How do you grip a surface where greasy side chains sit right beside charged ones? Burying leucine and isoleucine pays, but taking water from a neighboring lysine or aspartate costs something unless a polar partner replaces it. That is the problem posed by our target, a bacterial DUF4258 domain-containing protein, and our binder is a nanobody. Every structure and outcome here comes from computation, with no affinity measured.

Target sequence: MAKKKEYFLTEHAKEEAIRRGIPLKLIDEVIQSPEQIVSTYSNRKIYQSRIEFDDKLYLVRIIVEETSPLTVITVYRTSNIKKYWSDEA

Starting nanobody: QVQLQESGGGLVQAGGSLRLSCAASGSSVSDLEIGWYRQAPGKQRELVAVIFSRITFYADSVKGRFTISRDNAKNTVYLQMDSLRPEDTAVYYCNAVDFLNKLREYWGQGTQVTVSS

Predicted structure:
């Protein structure tokens, strides 16, 4: 088993998780075992996975700064999976 | 200050059913994100199901067989486990995250589920 990634959530990320109804247990699952990690313009990366909530499939996207430990900047979910899904997946 | 007590485990034949209970005290289950994890001998603990607000989640290995639910009057979360298989054998743990108390995490002591073939 690969080493467990260490991370923390900013206060903003915690507030967004609550507001958007994204369980913290699922955020942890995505950080530890993302289906995709998408690079961005800066030090930020997007860890993302397709997860079924309440009989509907969503893409859970977690914006992360690659600090040590990792910093979770914000989170959200979208049903518009095709818009954000990487072609190589 | 949240305390969790699991119950309902036991020995059951494959194809059978069990209902696990996670009784909470110290906070309302409506304010908690509650999930079930399980751990088989020699394996890592894995997430089975989550309930928070109107949101539920199930691991792929249990979808369609397990149902998580909440009874606010009894301050208890249930895991209904149907069509049990030998590979469901594990210690099942209840875990709560308290959104009103800085996301503090609480674990129960676990309840053994054994499914015989």
């Amino acid at each position: 088993m690969a080493k467990k990634k260490e991370y923390f959530l900013t206060e903003h990320a915690k507030e967004e998780a609550i507001r958007r109804g994204i369980p913290l247990k699922l955020i942890d699952e995505v950080i530890q075992s993302p289906e995709q990690i998408v690079s961005t313009y800066s030090n930020r990366k997007i860890y993302q996975s397709r997860i079924e909530f309440d009989d509907k499939l969503y893409l859970v996207r977690i914006i992360v700064e690659e600090t040590s430990p990792l910093t979770v900047i914000t989170v959200y979910r979208t049903s518009n999976i095709k818009k954000y899904w990487s072609d190589e997946a | 200050q949240v305390q969790l007590q699991e119950s309902g485990g036991g020995l059951v034949q494959a194809g059978g059913s069990l209902r696990l209970s996670c009784a909470a005290s110290g906070s309302s289950v409506s304010d908690l994100e509650i999930g079930w994890y399980r751990q088989a001998p020699g394996k890592q603990r894995e997430l089975v199901a989550v309930i928070f607000s109107r949101i539920t989640f199930y691991a792929d290995s249990v979808k369609g067989r397990f149902t998580i639910s909440r009874d606010n009057a009894k301050n208890t979360v249930y895991l209904q486990m149907d069509s049990l298989r030998p590979e469901d054998t594990a210690v099942y743990y209840c875990n709560a995250v308290d959104f009103l108390n800085k996301l503090r995490e609480y674990w129960g002591q676990g309840t053994q589920v054994t499914v015989s073939s």

Numbering runs sequentially along each chain, not by an antibody scheme. Each round alters the working design, the best so far, which begins as this nanobody.

## Round 1: positions 33, 55 and 99

What should we expect from the binder swaps E33->Q, I55->V and F99->L? Predicted binding is greatly impaired.

The binder's E33, in CDR1, forms a salt bridge with target K25 and hydrogen bonds to the backbone of L24 and K25. Glutamine keeps its shape but drops the charge. The other swaps shrink side chains resting on target F53 (from I55) and I18 and L24 (from F99). The variant cannot be placed reliably, and any of these could be responsible.

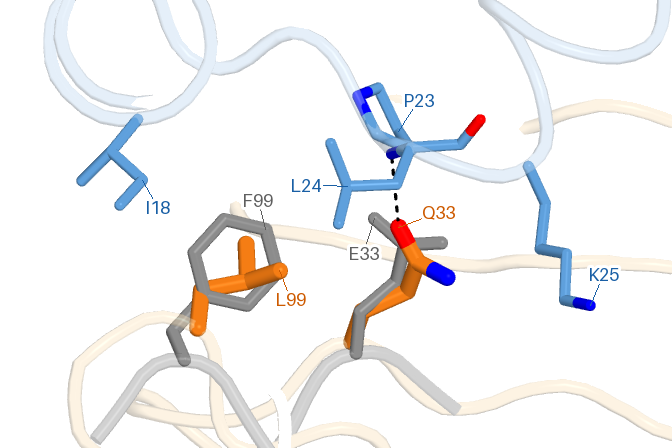
E33->Q and F99->L near target I18, P23, L24 and K25, with old side chains gray, new ones orange and target residues blue. Throughout, dashed lines are the polar contacts of just the one model drawn; the discussion ignores those that don't recur across predictions.

## Round 2: positions 57, 99 and 103

Do F57->K, F99->Y and L103->Q improve the binder? No, they bring a large predicted regression.

In CDR2, F57 lies against target L26 and I51. In CDR3, F99 covers target I18 and L24, and L103 meets K14 and L24. Each swap adds polarity to a largely greasy contact, which may be why no convincing complex emerges.

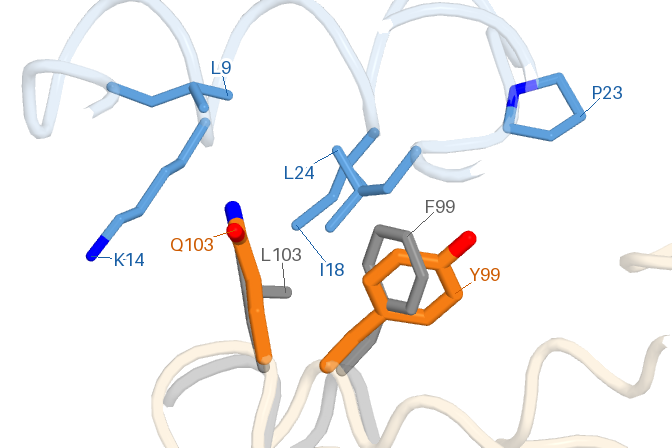
L103->Q and F99->Y, overlaid on the earlier pose, near target K14, I18 and L24.

## Round 3: positions 33 to 35 and 103

Would E33->Q, I34->E, G35->W and L103->Y make a better or a worse binder? A much worse one, by prediction.

The binder's I34 and G35 only graze target K25. Position 34 usually points into a nanobody's core, where glutamate is unwelcome, and tryptophan needs far more room than glycine. With the charge at 33 gone too, several things could explain the uncertain placement.

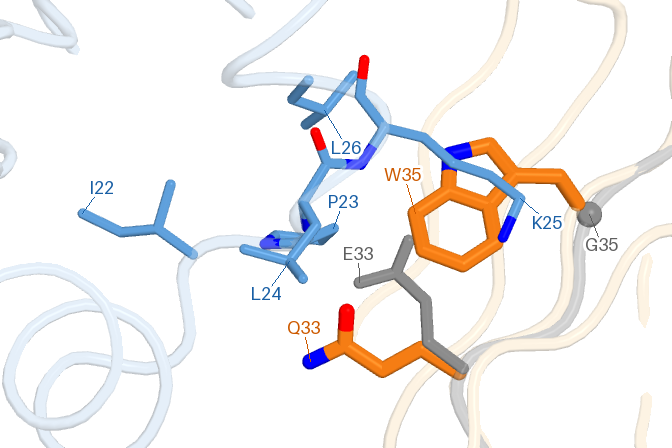
E33->Q and G35->W, overlaid on the earlier pose, beside target P23, L24, K25 and L26.

## Round 4: position 52

Is F52->L a gain, a loss or neutral? The prediction is about neutral, so the working design stays.

In CDR2, F52 has no consistent contact here, whereas leucine settles against the target's loop at G21 and P23. The binder's L103 also reaches target I18, but E33 loses a backbone hydrogen bond with K25. New contacts need not add up to a net gain.

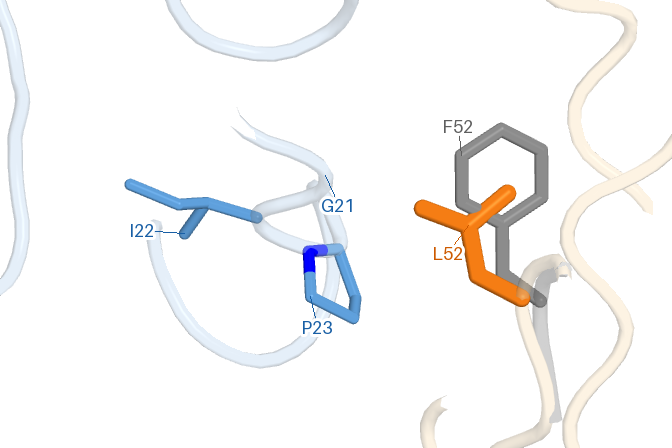
F52->L beside target G21, I22 and P23.

## Round 5: position 103

Does L103->F increase binding, decrease it or leave it unchanged? Predicted binding increases, and this becomes the working design.

Phenylalanine keeps leucine's contacts with target K14 and L24 and extends to I18. The broader ring probably covers more of this hydrophobic patch, outweighing the packing that the binder's E33 loses against target K25.

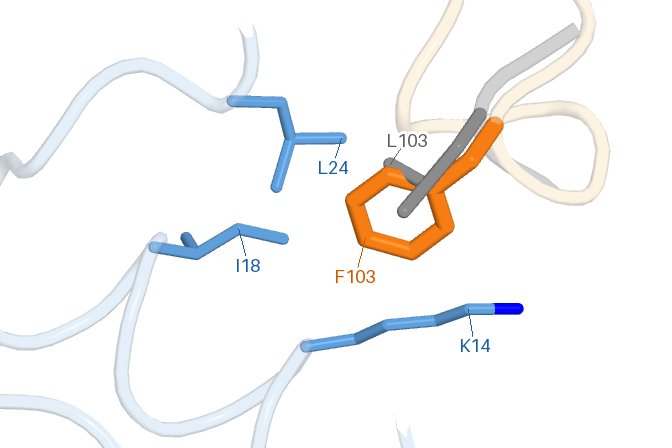
L103->F against target K14, I18 and L24.

## Round 6: positions 33, 35 and 54

Is it true that E33->D, G35->K and R54->V cost binding? True, and the predicted loss is large.

Aspartate keeps the charge of the binder's E33 but may fall short of the target backbone. Lysine at 35 brings a positive charge near target K25, while the binder's R54 merely brushes target D54. With no trustworthy pose, short reach and repulsion remain guesses.

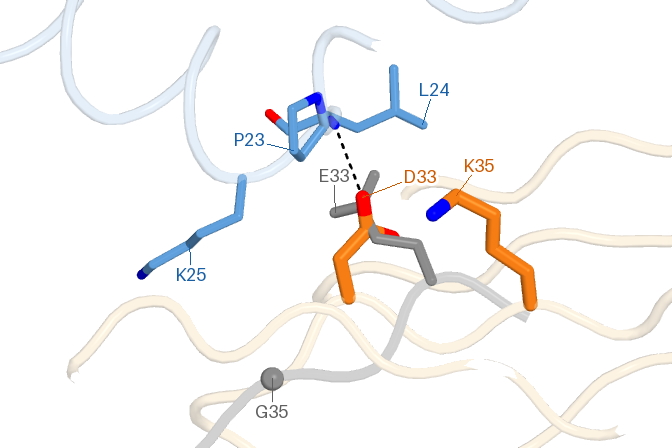
E33->D and G35->K near target P23, L24 and K25.

## Round 7: positions 33, 55, 56 and 103

What follows from E33->K, I55->V, T56->L and F103->Y? Binding is expected to be badly impaired.

Lysine at 33 turns attraction to target K25 into likely repulsion. Leucine at 56 removes a hydroxyl where threonine hydrogen bonds with target D54, valine trims the contact with target F53, and tyrosine adds a hydroxyl by the greasy patch. The complex is left unresolved, and so is the blame.

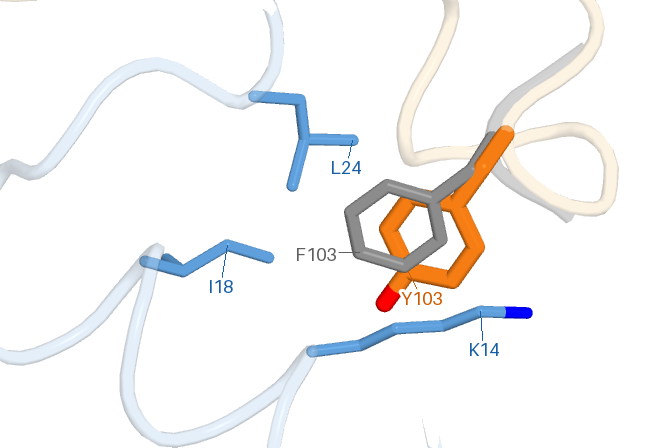
F103->Y, overlaid on the earlier pose, near target K14, I18 and L24.

## Round 8: position 57

Is F57->H an improvement? No, the modelled regression is severe.

This swap stands alone, so we can assign the effect: changing the ring that lies on target L26 and I51 is enough to lose a dependable pose. Histidine is smaller and more polar, and in these surroundings it seemingly finds nothing to offset the lost hydrophobic contact.

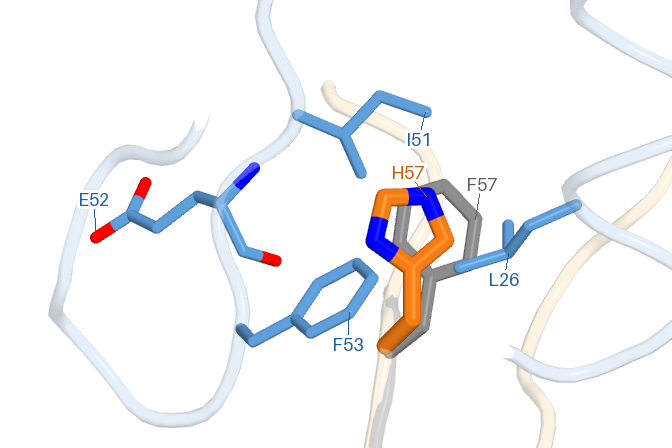
F57->H, overlaid on the earlier pose, beside target L26, I51, E52 and F53.

## Round 9: positions 35 and 55 to 57

Do G35->Q, I55->L, T56->S and F57->Y leave us a better binder or a worse one? A far worse one, the prediction says.

The CDR2 swaps look mild, but together they reshape the stretch facing target L26, I51, F53 and D54. Glutamine also adds bulk near target K25. The variant has no settled position, and the old contacts do not reveal the cause.

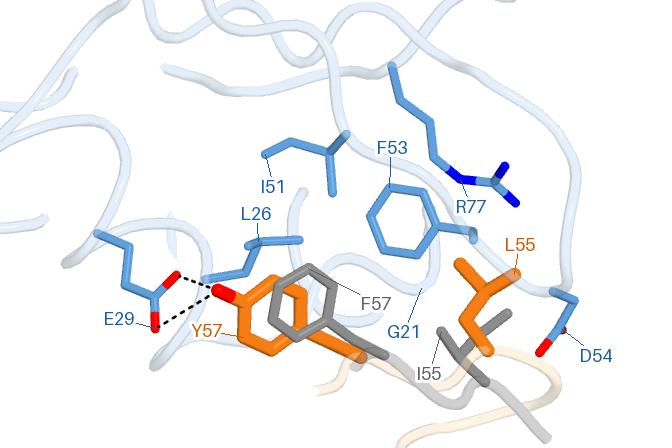
I55->L and F57->Y near target L26, I51, F53 and D54.

## Round 10: positions 35, 56, 57 and 96

Should we call G35->N, T56->R, F57->Y and A96->G a gain, a loss or neutral? Roughly neutral in the computation, and none is kept.

The binder's R56 forms a salt bridge with target D54, and Y57 preserves the contacts with L26 and I51, so tyrosine can fit there. Around target K25, partners change: the binder's N35 moves in and E105 gains a salt bridge, while E33 loses its own and V50 and G96 fall out of touch. The gains and losses appear to cancel.

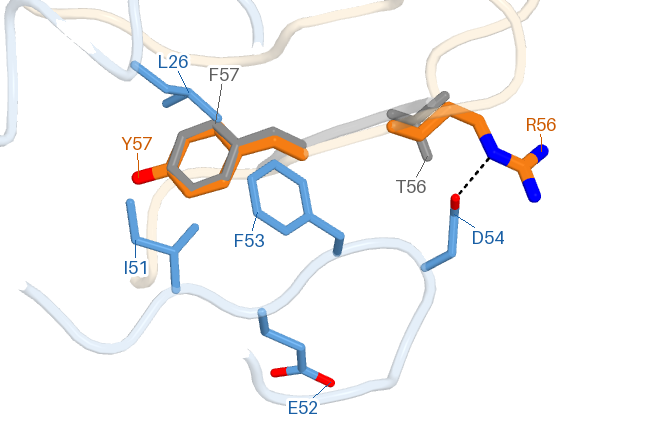
F57->Y and T56->R beside target L26, I51 and D54.

## Round 11: positions 31, 52 and 100

Which way does binding move with D31->I, F52->L and L100->N? It rises in the prediction, and all three enter the working design.

Binder positions 31 and 100 make no lasting target contact before or after. Position 52 now touches target P23 with either side chain, and F52->L alone was neutral earlier. The contacts do not explain this gain.

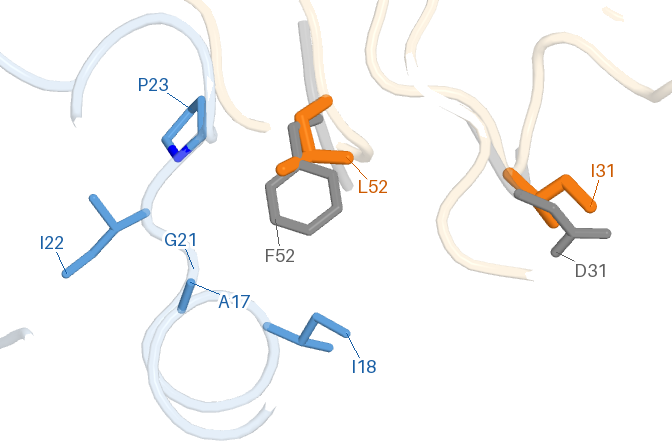
F52->L and D31->I, shown with target A17, I18, G21, I22 and P23.

## Round 12: positions 33, 35 and 54

Would E33->D, G35->Q and R54->K sacrifice some binding? Yes, a great deal of it is predicted to go.

The binder's charges are preserved, yet no credible complex forms. As in round 6, position 33 is shortened and position 35 enlarged beside target K25, which suggests that geometry matters here as well as charge.

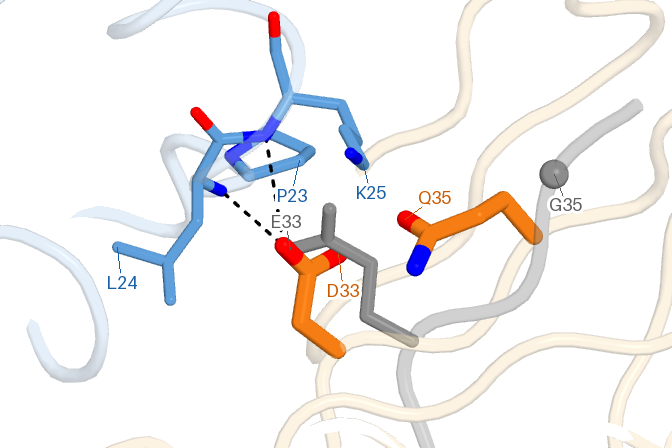
E33->D and G35->Q near target P23, L24 and K25.

## Round 13: positions 50, 96 and 103

How do V50->L, A96->P and F103->L compare with the working design? Binding is likely to be much weaker.

The binder's V50 sits against target P23 and K25, where leucine might crowd. Proline at 96 removes a backbone hydrogen-bond donor at the base of CDR3 and could distort it. Leucine at 103 worked in the starting design, so it is an unlikely sole cause of the lost pose.

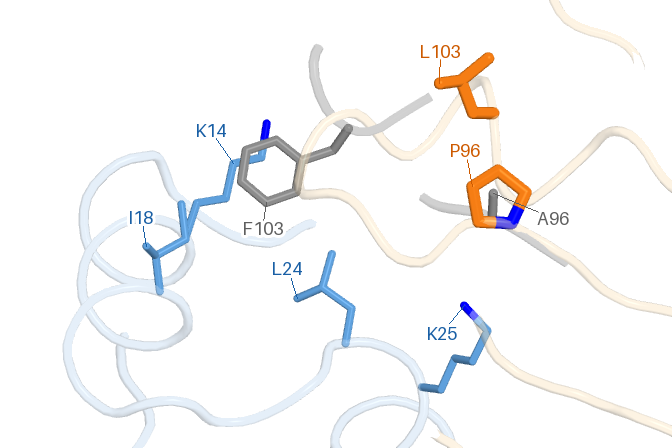
F103->L and A96->P, overlaid on the earlier pose, near target K14, I18, L24 and K25.

## Round 14: positions 33, 57, 96 and 99

Does the variant with E33->Y, F57->I, A96->P and F99->V bind better? No, it is predicted to fall far behind.

It gives up the carboxylate facing the target's L24 and K25 backbone, along with the rings covering L26 and I51 on one side and I18 and L24 on the other. Proline returns as well. With so much disturbed, the doubtful docking implicates no single swap.

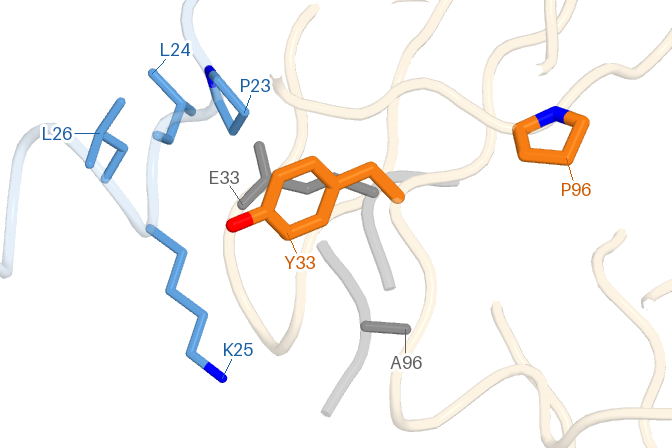
E33->Y and A96->P near target P23, L24, K25 and L26.

## Round 15: positions 54, 57 and 95

Is the binder better or worse with R54->Y, F57->N and N95->D? Far worse, as modelled.

The binder's N95 hydrogen bonds with target K25, so aspartate sounds attractive, though a partly buried charge can be costly. Asparagine at 57 offers little to target L26 and I51, and tyrosine removes a positive charge near target D54. No firm pose remains to separate these possibilities.

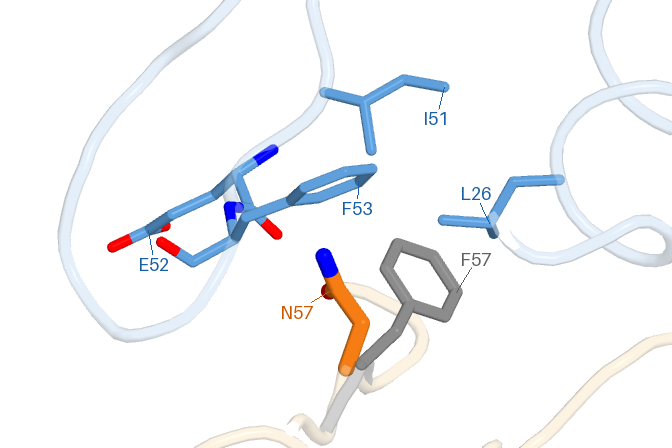
F57->N, overlaid on the earlier pose, beside target L26, I51, E52 and F53.

## Round 16: positions 55, 57, 97 and 103

Do I55->S, F57->H, V97->I and F103->L amount to a gain, a loss or neither? A large predicted gain, and all four are carried forward.

The binder's I55 has by now shifted against target G21; serine keeps that contact and adds a hydrogen bond to target R77. H57 leaves target I51 but stays on L26 and hydrogen bonds to the E52 backbone. I97 presses against target L24 and K25, which valine only skimmed, while L103 gives up I18.

Elsewhere, the binder's L52 spreads onto target G21 and I22, and S53 hydrogen bonds to the I18 backbone. Binder E33 loses its salt bridge and a backbone hydrogen bond with target K25, and L47 also leaves that lysine.

Why does histidine work now, after round 8? Perhaps the altered neighbors let CDR2 sit where that ring finds a polar partner. The credit belongs to the combination.

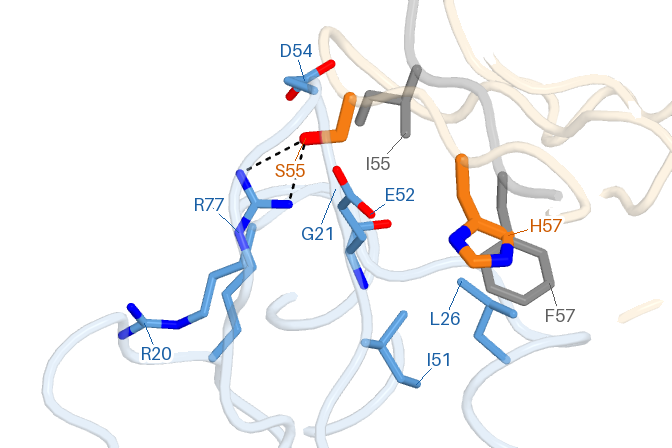
I55->S and F57->H near target G21, L26, E52 and R77.

## What does this target want?

The best design is that of round 16, with a confidently modelled interface and far better predicted binding than the start. It carries D31->I, F52->L, I55->S, F57->H, V97->I and L100->N, with leucine restored at 103.

Final nanobody: QVQLQESGGGLVQAGGSLRLSCAASGSSVSILEIGWYRQAPGKQRELVAVILSRSTHYADSVKGRFTISRDNAKNTVYLQMDSLRPEDTAVYYCNAIDFNNKLREYWGQGTQVTVSS

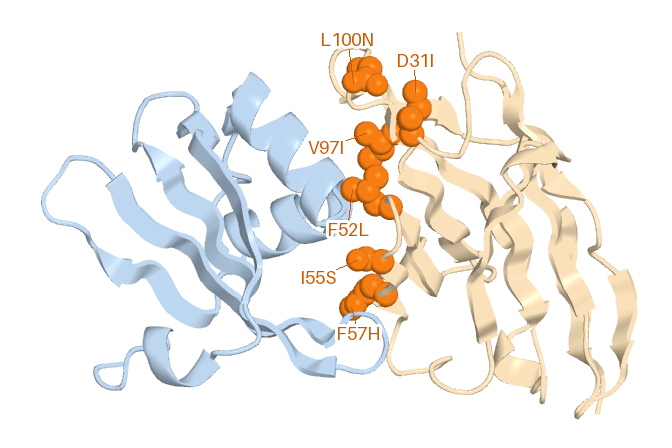
The final complex, with the target pale blue, the binder pale orange and side chains that differ from the start as orange spheres.

The predictions favor hydrophobic cover for target K14, A17, I18 and L24, supplied by binder F99, I97 and leucine or phenylalanine at 103. The target's G21 to P23 loop accommodates binder L52, with V50 alongside.

They also favor keeping binder E33, seemingly for its hydrogen bonds to the target's L24 and K25 backbone, since E105 can supply the salt bridge to K25. Every variant replacing E33 fares badly, though none changes it alone.

Against target L26, they favor a ring at binder 57: phenylalanine, or tyrosine or histidine in suitable company. Around it belong polar partners, with binder S55 meeting target R77, T56 meeting D54 and K63 meeting E52.

On the evidence of combined swaps, they disfavor long or bulky side chains at binder 35, proline at 96, smaller or more polar residues at 99, and polar ones at 103. They also warn against judging a swap apart from its neighbors.